# Side-chain recognition between a minibinder and a pentatricopeptide repeat protein

The starting design was a 63-residue minibinder that laid its first and third helices against a largely helical surface of a pentatricopeptide repeat-containing protein from Rosales. All structures and outcomes here were computed, and none was measured.

Target sequence: MSCSTLIIQGNSVLPRNLNPKSKNLIHSNRRRREVISVLQKCKHINQLRSLHAKILRNAQEQDPFIVFELLRLCSKNNFIDYAYNIFRTVRTPNVYLYTALIDGFVFNGLYFDGFRLYCLMVDDSIVPDNYAVTSVLKACGFQLGLKQGREIHGQLWIS

Starting design: EPMTDKEKISFYLTGPTEGTLEQYQALLKWVEENMTPGDDNLQFAHEMLKIRVEQAKEAEAAQ

Predicted structure:
């Protein structure tokens, strides 16, 4: 039964209509960099919501570079639920989108949600990078006290 | 265990720690030396690192 998959992927999956116009790609790349620059100067949730609305109006909500910066901005400003809602609309999340969100949950003390995202990444056949694995393991270690054991054995932290 | 260059990319792009201009430039150079057409993750990192370098230069110029 794939109802949950259809809700997450099927209903949000847009048609495979890639239009390889070179002039549109060049303009899209320039606009992408401009949007990212504005996002990284954003400090407040009202600015974020206004920028997000503009991204939606300009049909840029599936651009992985813009989404990545949206997720990081949300995580840094403790708007992790808003970040997750954005992430759920992404058709083809890459490892960096998953990792940014996992790290955001773990940084904000939401360890179970971070672990759940890690499991979703593996279920989507996205190979975790070593930083994502380390972030989840640190969350597990804090819960089980494994951090103390590693420090006693003389193994240095990864950072 | 010191971080590998791949681990540093994820650490500075996704994590809460901001890199310096020098750190982003070193990682950008590493990515340019190691990326291939088939490595979509390094291609994504390449573009993000270029943006981080530009932003770090602008921040230093504004001070």
């Amino acid at each position: 039964m794939s109802c949950s998959t259809l809700i997450i992927q099927g209903n949000s999956v847009l048609p495979r209509n890639l239009n390889p116009k070179s002039k549109n790609l060049i303009h899209s790349n320039r606009r992408r960099r401009e949007v990212i620059s504005v996002l990284q100067k954003c400090k407040h949730i009202n600015q974020l919501r206004s920028l997000h609305a503009k991204i939606l109006r300009n049909a840029q909500e599936q651009d992985p570079f813009i989404v990545f910066e949206l997720l990081r901005l949300c995580s840094k400003n403790n708007f992790i639920d808003y970040a997750y809602n954005i992430f759920r609309t992404v058709r083809t999340p890459n490892v960096y989108l998953y990792t940014a969100l996992i790290d955001g949950f773990v940084f904000n003390g939401l360890y179970f949600d971070g672990f759940r995202l890690y499991c979703l990444m593996v279920d989507d056949s996205i190979v975790p990078d070593n930083y994502a694995v380390t972030s989840v393991l640190k969350a597990c270690g804090f819960q089980l006290g494994l951090k103390q054991g590693r420090e006693i054995h003389g193994q240095l932290w990864i950072s | 265990e010191p971080m590998t260059d791949k681990e540093k990319i994820s650490f500075y792009l996704t994590g809460p720690t901001e890199g310096t201009l020098e750190q982003y430039q070193a990682l950008l150079k590493w990515v340019e030396e190691n990326m291939t057409p088939g490595d979509d993750n390094l291609q994504f990192a390449h573009e993000m690192l270029k943006i981080r370098v530009e932003q770090a230069k602008e921040a230093e110029a504004a001070q």

At the centre, binder L13, T14, F44 and M48 gathered around target F68, with target F65 and Y96 extending the aromatic patch. Salt bridges bordered it: binder E18 paired with target R72 and K76, binder R52 with target E69, and binder E47 and E54 with target R33. Each trial was built on the running best and compared with it.

## Trial 1: I9E and I51A

Binder I9 only grazed target Y96, while binder I51 rested on target I36. Predicted binding moved sharply downward, and neither mutation was kept. The variant could not be placed reliably on the target. Lost hydrophobic bulk or a new charge beside the aromatic patch could have been responsible.

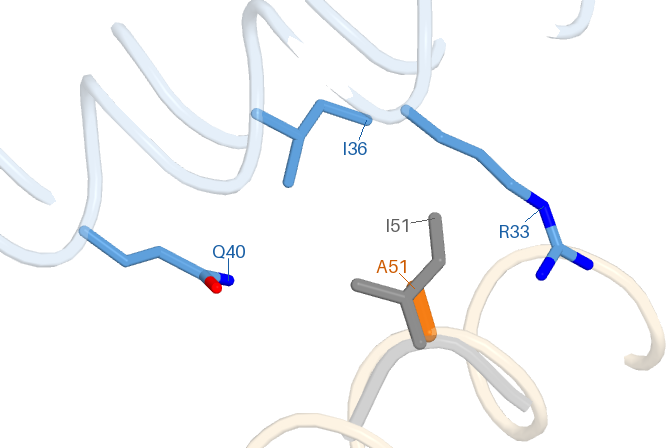
Binder I51A, overlaid on the earlier pose, with the old side chain gray, the new one orange and target R33, I36 and Q40 blue. Throughout, dashed lines are the polar contacts of just the one model drawn; a bond that most other predictions lack is treated as absent in the text.

## Trial 2: E1D and A26E

Neither E1, at the binder's amino terminus, nor A26, in its second helix, made a lasting target contact. The pair was predicted to be roughly affinity-neutral and was not adopted. Both new residues also stayed clear of the target. Binder P16 and N41 lost their respective contacts with target F107 and Y96, apparently at little cost.

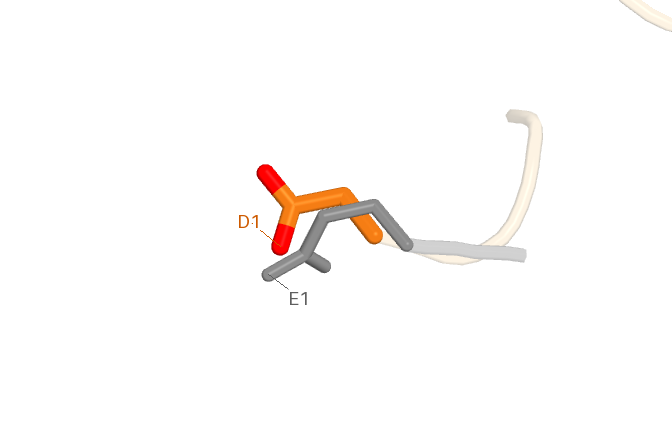
Binder E1D, with no target residue near enough to be drawn.

## Trial 3: E1R and M48K

Binder E1 lay outside the interface, whereas M48, in helix 3, nestled against target F65, F68 and E69. The mutations badly hurt modelled binding and were discarded. No dependable complex emerged. Burying a lysine charge against aromatic rings seems the likelier cause, although M48K was not tested alone.

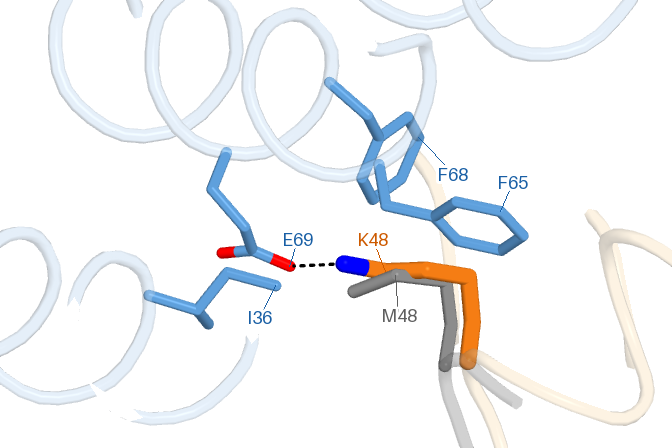
Binder M48K with target I36, F65, F68 and E69.

## Trial 4: L13E and E18L

Binder L13 touched target F68 and hydrogen-bonded through its backbone to target R72, while the binder's loop residue E18 bridged target R72 and K76. Expected binding fell steeply, leaving the running best unchanged. The variant had no well-defined placement. Either exchange could have been a mismatch, since one put charge at a nonpolar site and the other hydrocarbon at a charged site.

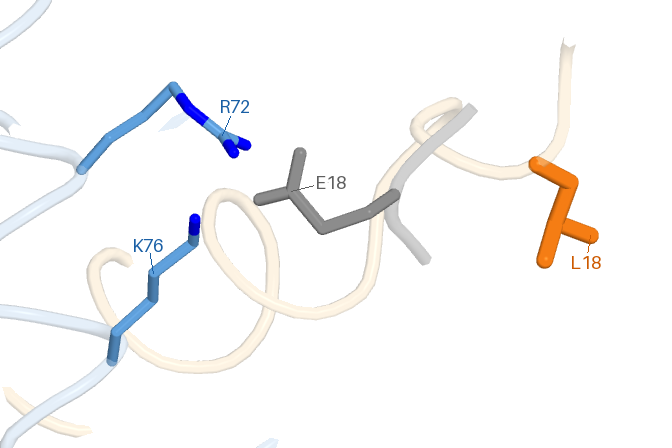
Binder E18L, overlaid on the earlier pose, with target R72 and K76.

## Trial 5: Y12M and I51A

Binder Y12 had no regular partner on the target, and I51 leaned on target I36. The variant was predicted to be strongly affinity-reducing and was dropped. Binder M12 made no steady contact, and A51 merely brushed target I36 and Q40, though binder E58 gained a salt bridge to target K41. A second loss involving I51A suggested that alanine was too small here.

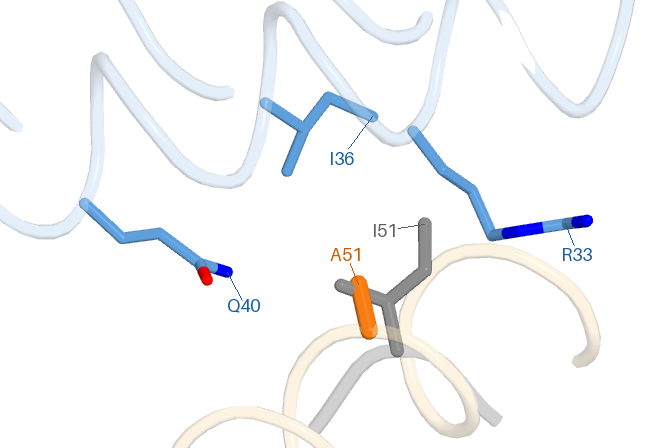
Binder I51A with target R33, I36 and Q40.

## Trial 6: E18D and R52H

Binder E18 paired with target R72 and K76, while binder R52 paired with target E69 but lay near the like charge of R72. The mutations neither clearly helped nor hurt predicted binding and were not retained. Binder D18 kept only the K76 bridge, and H52 skimmed target Q40 and R72. Relief of repulsion may have offset the lost salt bridges.

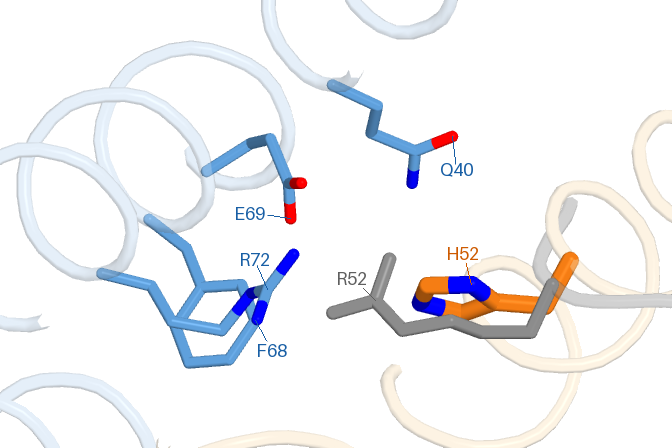
Binder R52H with target Q40, F68, E69 and R72.

## Trial 7: G15V and I51L

The backbone of binder G15, in the loop after helix 1, hydrogen-bonded to target R72, and binder I51 met target I36. Computed binding went down, so the running best stood. Binder V15 kept the hydrogen bond and L51 reached target R33 and I36. However, binder T14 traded target F68 for D103 and Y131, and binder E47 lost its salt bridge. These rearrangements may have outweighed the added packing.

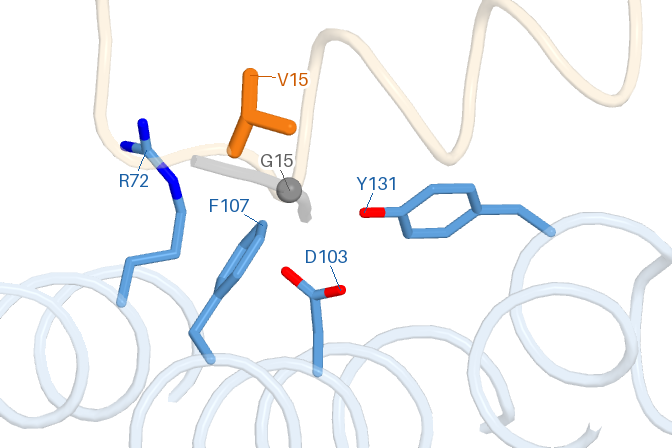
Binder G15V with target R72, D103, F107 and Y131.

## Trial 8: I9Y and L13I

In binder helix 1, I9 lightly touched target Y96 and L13 lay against target F68. The pair greatly reduced predicted affinity and was set aside. Binder Y9 still only grazed Y96, while I13 met F68 without the backbone hydrogen bond to target R72. Isoleucine branches close to the backbone and may have fitted this helix less well, though the tyrosine could also have contributed.

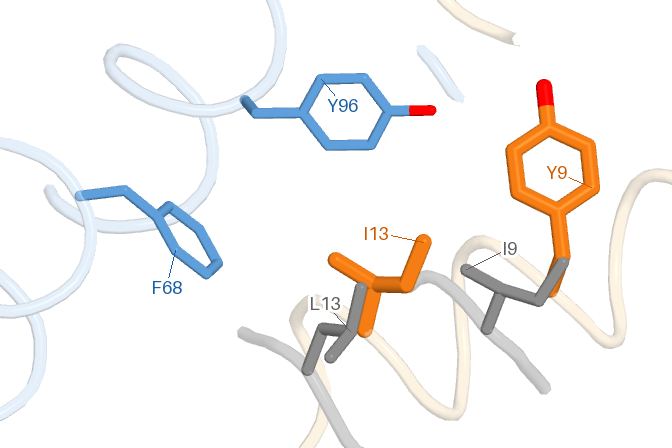
Binder L13I and I9Y with target F68 and Y96.

## Trial 9: N41H and E47T

In binder helix 3, N41 contacted target V95 and Y96, while E47 touched target F65 and paired with target R33. The mutations hurt modelled binding and were not kept. Binder H41 retained only V95, T47 retained only F65, and binder A45 lost Y96. Poorer coverage of that tyrosine, perhaps with the missing salt bridge, offered an explanation.

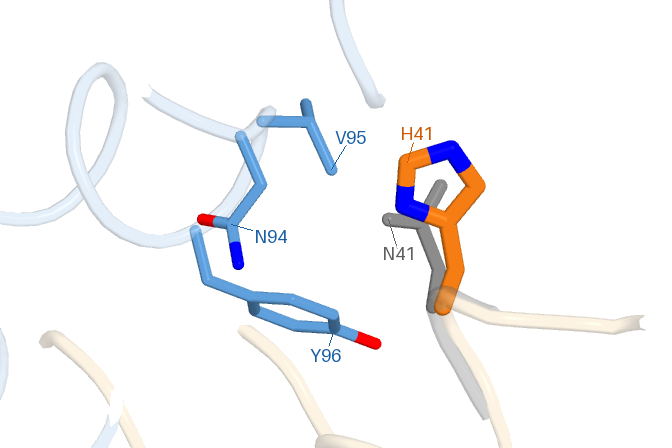
Binder N41H with target N94, V95 and Y96.

## Trial 10: N41F and I51N

Binder N41 sat against target V95 and Y96, and I51, farther along the same helix, against target I36. Predicted binding dropped a long way, and the variant was discarded. Its position on the target was uncertain. A polar asparagine plausibly made a poor partner for I36, and the phenylalanine may have crowded its site.

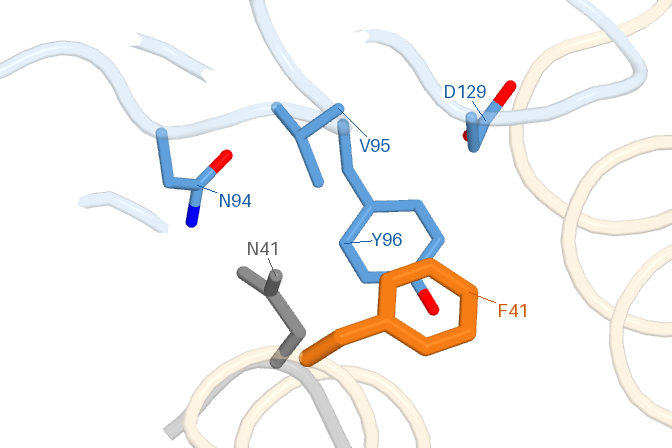
Binder N41F, overlaid on the earlier pose, with target N94, V95, Y96 and D129.

## Trial 11: E1F and L13Y

Binder E1 was free of the target, while L13 engaged target F68 by its side chain and R72 by its backbone. The change was computed to be severely affinity-reducing and was not adopted. No trustworthy arrangement was found. Glutamate, isoleucine and tyrosine at position 13 had all accompanied large losses, suggesting a preference for leucine's shape, although each came with another mutation.

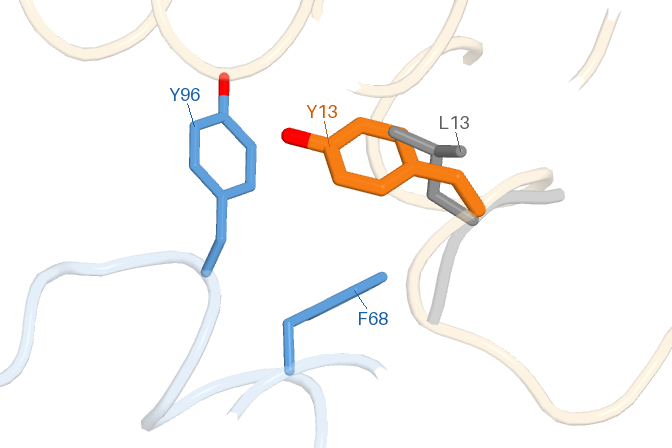
Binder L13Y with target F68 and Y96.

## Trial 12: F11Y and R52E

Binder F11 rested on target Y131, and binder R52 bridged to target E69 near R72. The mutations greatly harmed expected binding, so the starting design remained the running best. Binder Y11 kept its partner. E52 paired with R72 but faced the like charge of E69, and binder G15 lost its hydrogen bond to R72. The charge reversal may have both repelled one target residue and diverted the other.

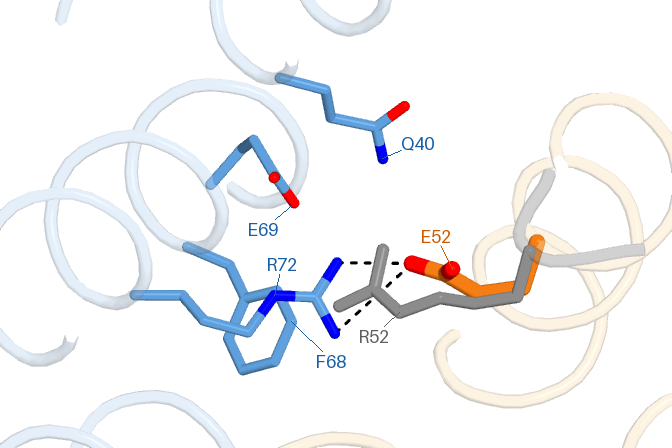
Binder R52E with target Q40, F68, E69 and R72.

## Trial 13: F11K and E54Q

Binder F11, in helix 1, contacted target Y131, while E54, in helix 3, formed a salt bridge with target R33. Predicted binding moved upward, and both mutations entered the running best. Binder K11 still lay against Y131, as lysine's long hydrocarbon stem allows, and Q54 had no steady partner. The ring and the salt bridge thus appeared dispensable, but the contacts did not explain the gain.

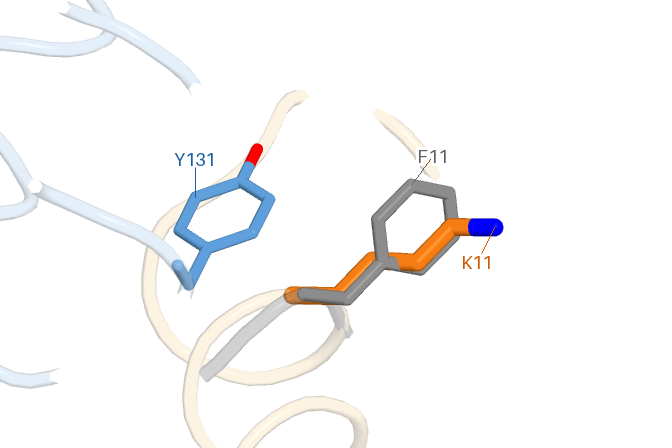
Binder F11K with target Y131.

## Trial 14: E7M and E18G

Binder E7 touched and hydrogen-bonded to target N130, and binder E18 held target R72 and K76. The variant was predicted to be affinity-reducing and was not retained. Binder M7 settled against target N130 and Y131 without the hydrogen bond, while G18 lost hold of the target. The extra packing probably could not repay the lost polar interactions.

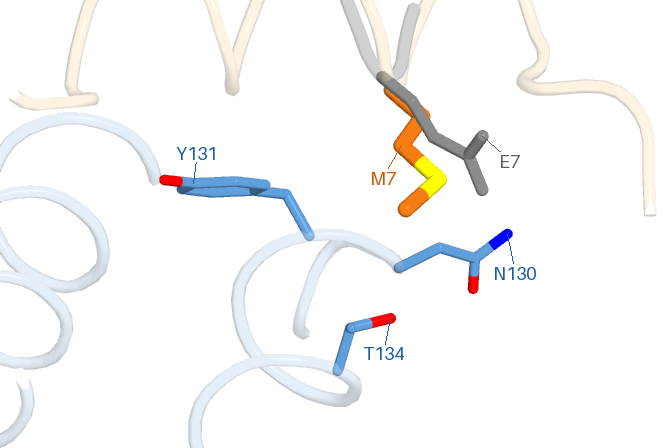
Binder E7M with target N130, Y131 and T134.

## Trial 15: F44L and Q55H

Binder F44 sat among target P64, F65, F68 and Y96, and binder Q55 touched target Q40. The mutations severely hurt computed binding and were dropped. The complex was too uncertain for its contacts to be read. Leucine may have underfilled the aromatic pocket, although a contribution from Q55H could not be excluded.

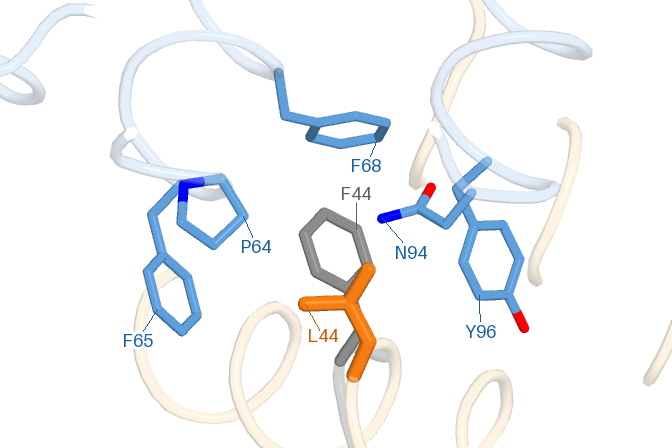
Binder F44L with target P64, F65, F68, N94 and Y96.

## Trial 16: T14A and P16M

Binder T14, at the end of helix 1, contacted target F68, Y96, T99 and A100, and P16 in the following loop touched target F107. Modelled binding rose, and both mutations joined F11K and E54Q in the running best. Binder A14 kept the same partners. M16 lay against target K76 and F107 and made a backbone hydrogen bond to target D103. Replacing proline frees a backbone NH, and alanine spares the burial of a hydroxyl, so either mutation could have helped.

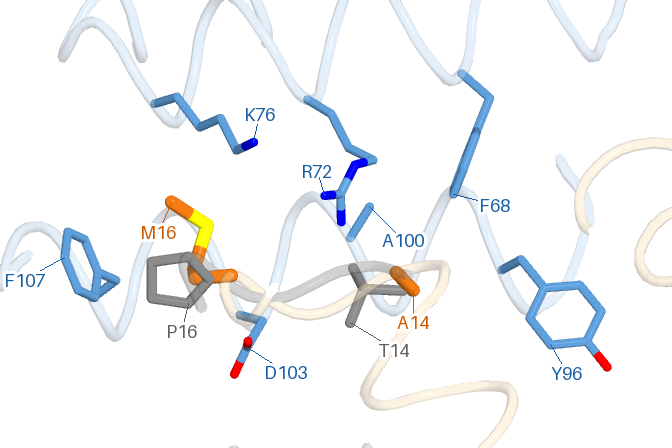
Binder T14A and P16M with target F68, R72, K76, Y96, A100, D103 and F107.

## Trial 17: E7K and A45L

Binder E7 hydrogen-bonded to target N130, and binder A45 lay against target Y96. The pair was predicted to reduce affinity sharply and was discarded. Binder K7 bonded to target T134 instead. L45 kept Y96, but binder I9 lost that contact and M16 lost its bond to target D103. The charge reversal or the larger leucine may have shifted how the binder sat.

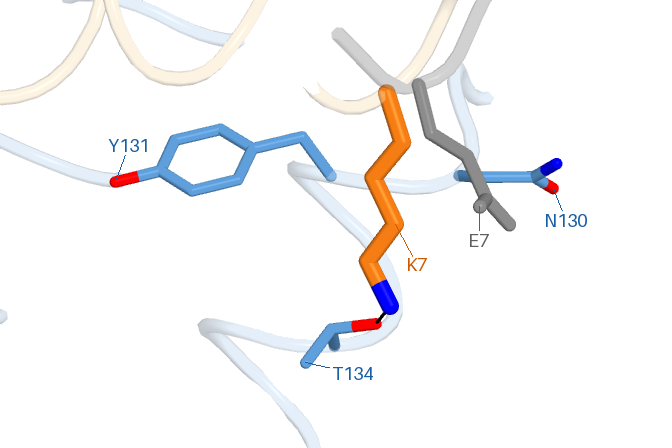
Binder E7K with target N130, Y131 and T134.

## Trial 18: S10G and E18L

Binder S10 hydrogen-bonded to target D129 and touched target Y131, while binder E18 bridged target R72 and K76. The mutations badly hurt predicted binding and were not kept. Binder G10 only skimmed its target neighbours, and L18 scarcely reached R72. Removing polar anchors at both sites was the likely cause.

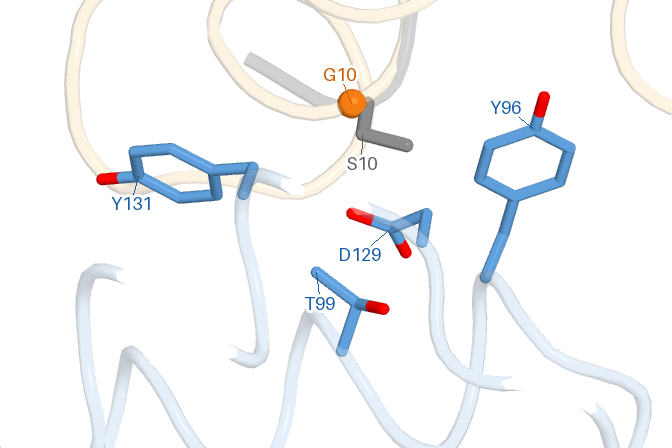
Binder S10G with target Y96, T99, D129 and Y131.

## The final design and what the target wants

The overall best came from trial 16 and carried F11K, T14A, P16M and E54Q. It was predicted to bind better than the start, with a confidently modelled interface.

Final design: EPMTDKEKISKYLAGMTEGTLEQYQALLKWVEENMTPGDDNLQFAHEMLKIRVQQAKEAEAAQ

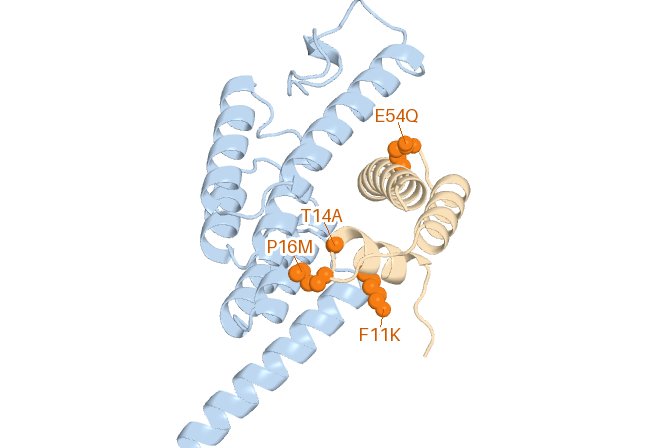
The final complex, with the target pale blue, the binder pale orange and the side chains changed from the start as orange spheres.

Because mutations came in pairs, preferences at single positions remain inferences. The predictions favor a nonpolar centre, with binder F44 and M48 on target F65 and F68, small residues at binder positions 14 and 45 beside target Y96, and binder I51 on target I36. They also favor leucine at binder position 13, although it made no steady contact in the final complex.

Around that centre, they favor an acid at binder position 18 for target R72 and K76, and hydrogen bonds from binder E7 and S10 to target N130 and D129, respectively. Binder K11 on target Y131 and binder M16 on target K76 and F107 each belonged to an improving pair. The predictions argue against introducing charge at binder positions 13 or 48, shrinking 44 or 51, removing the acid at 18, or placing an acid at 52 beside target E69.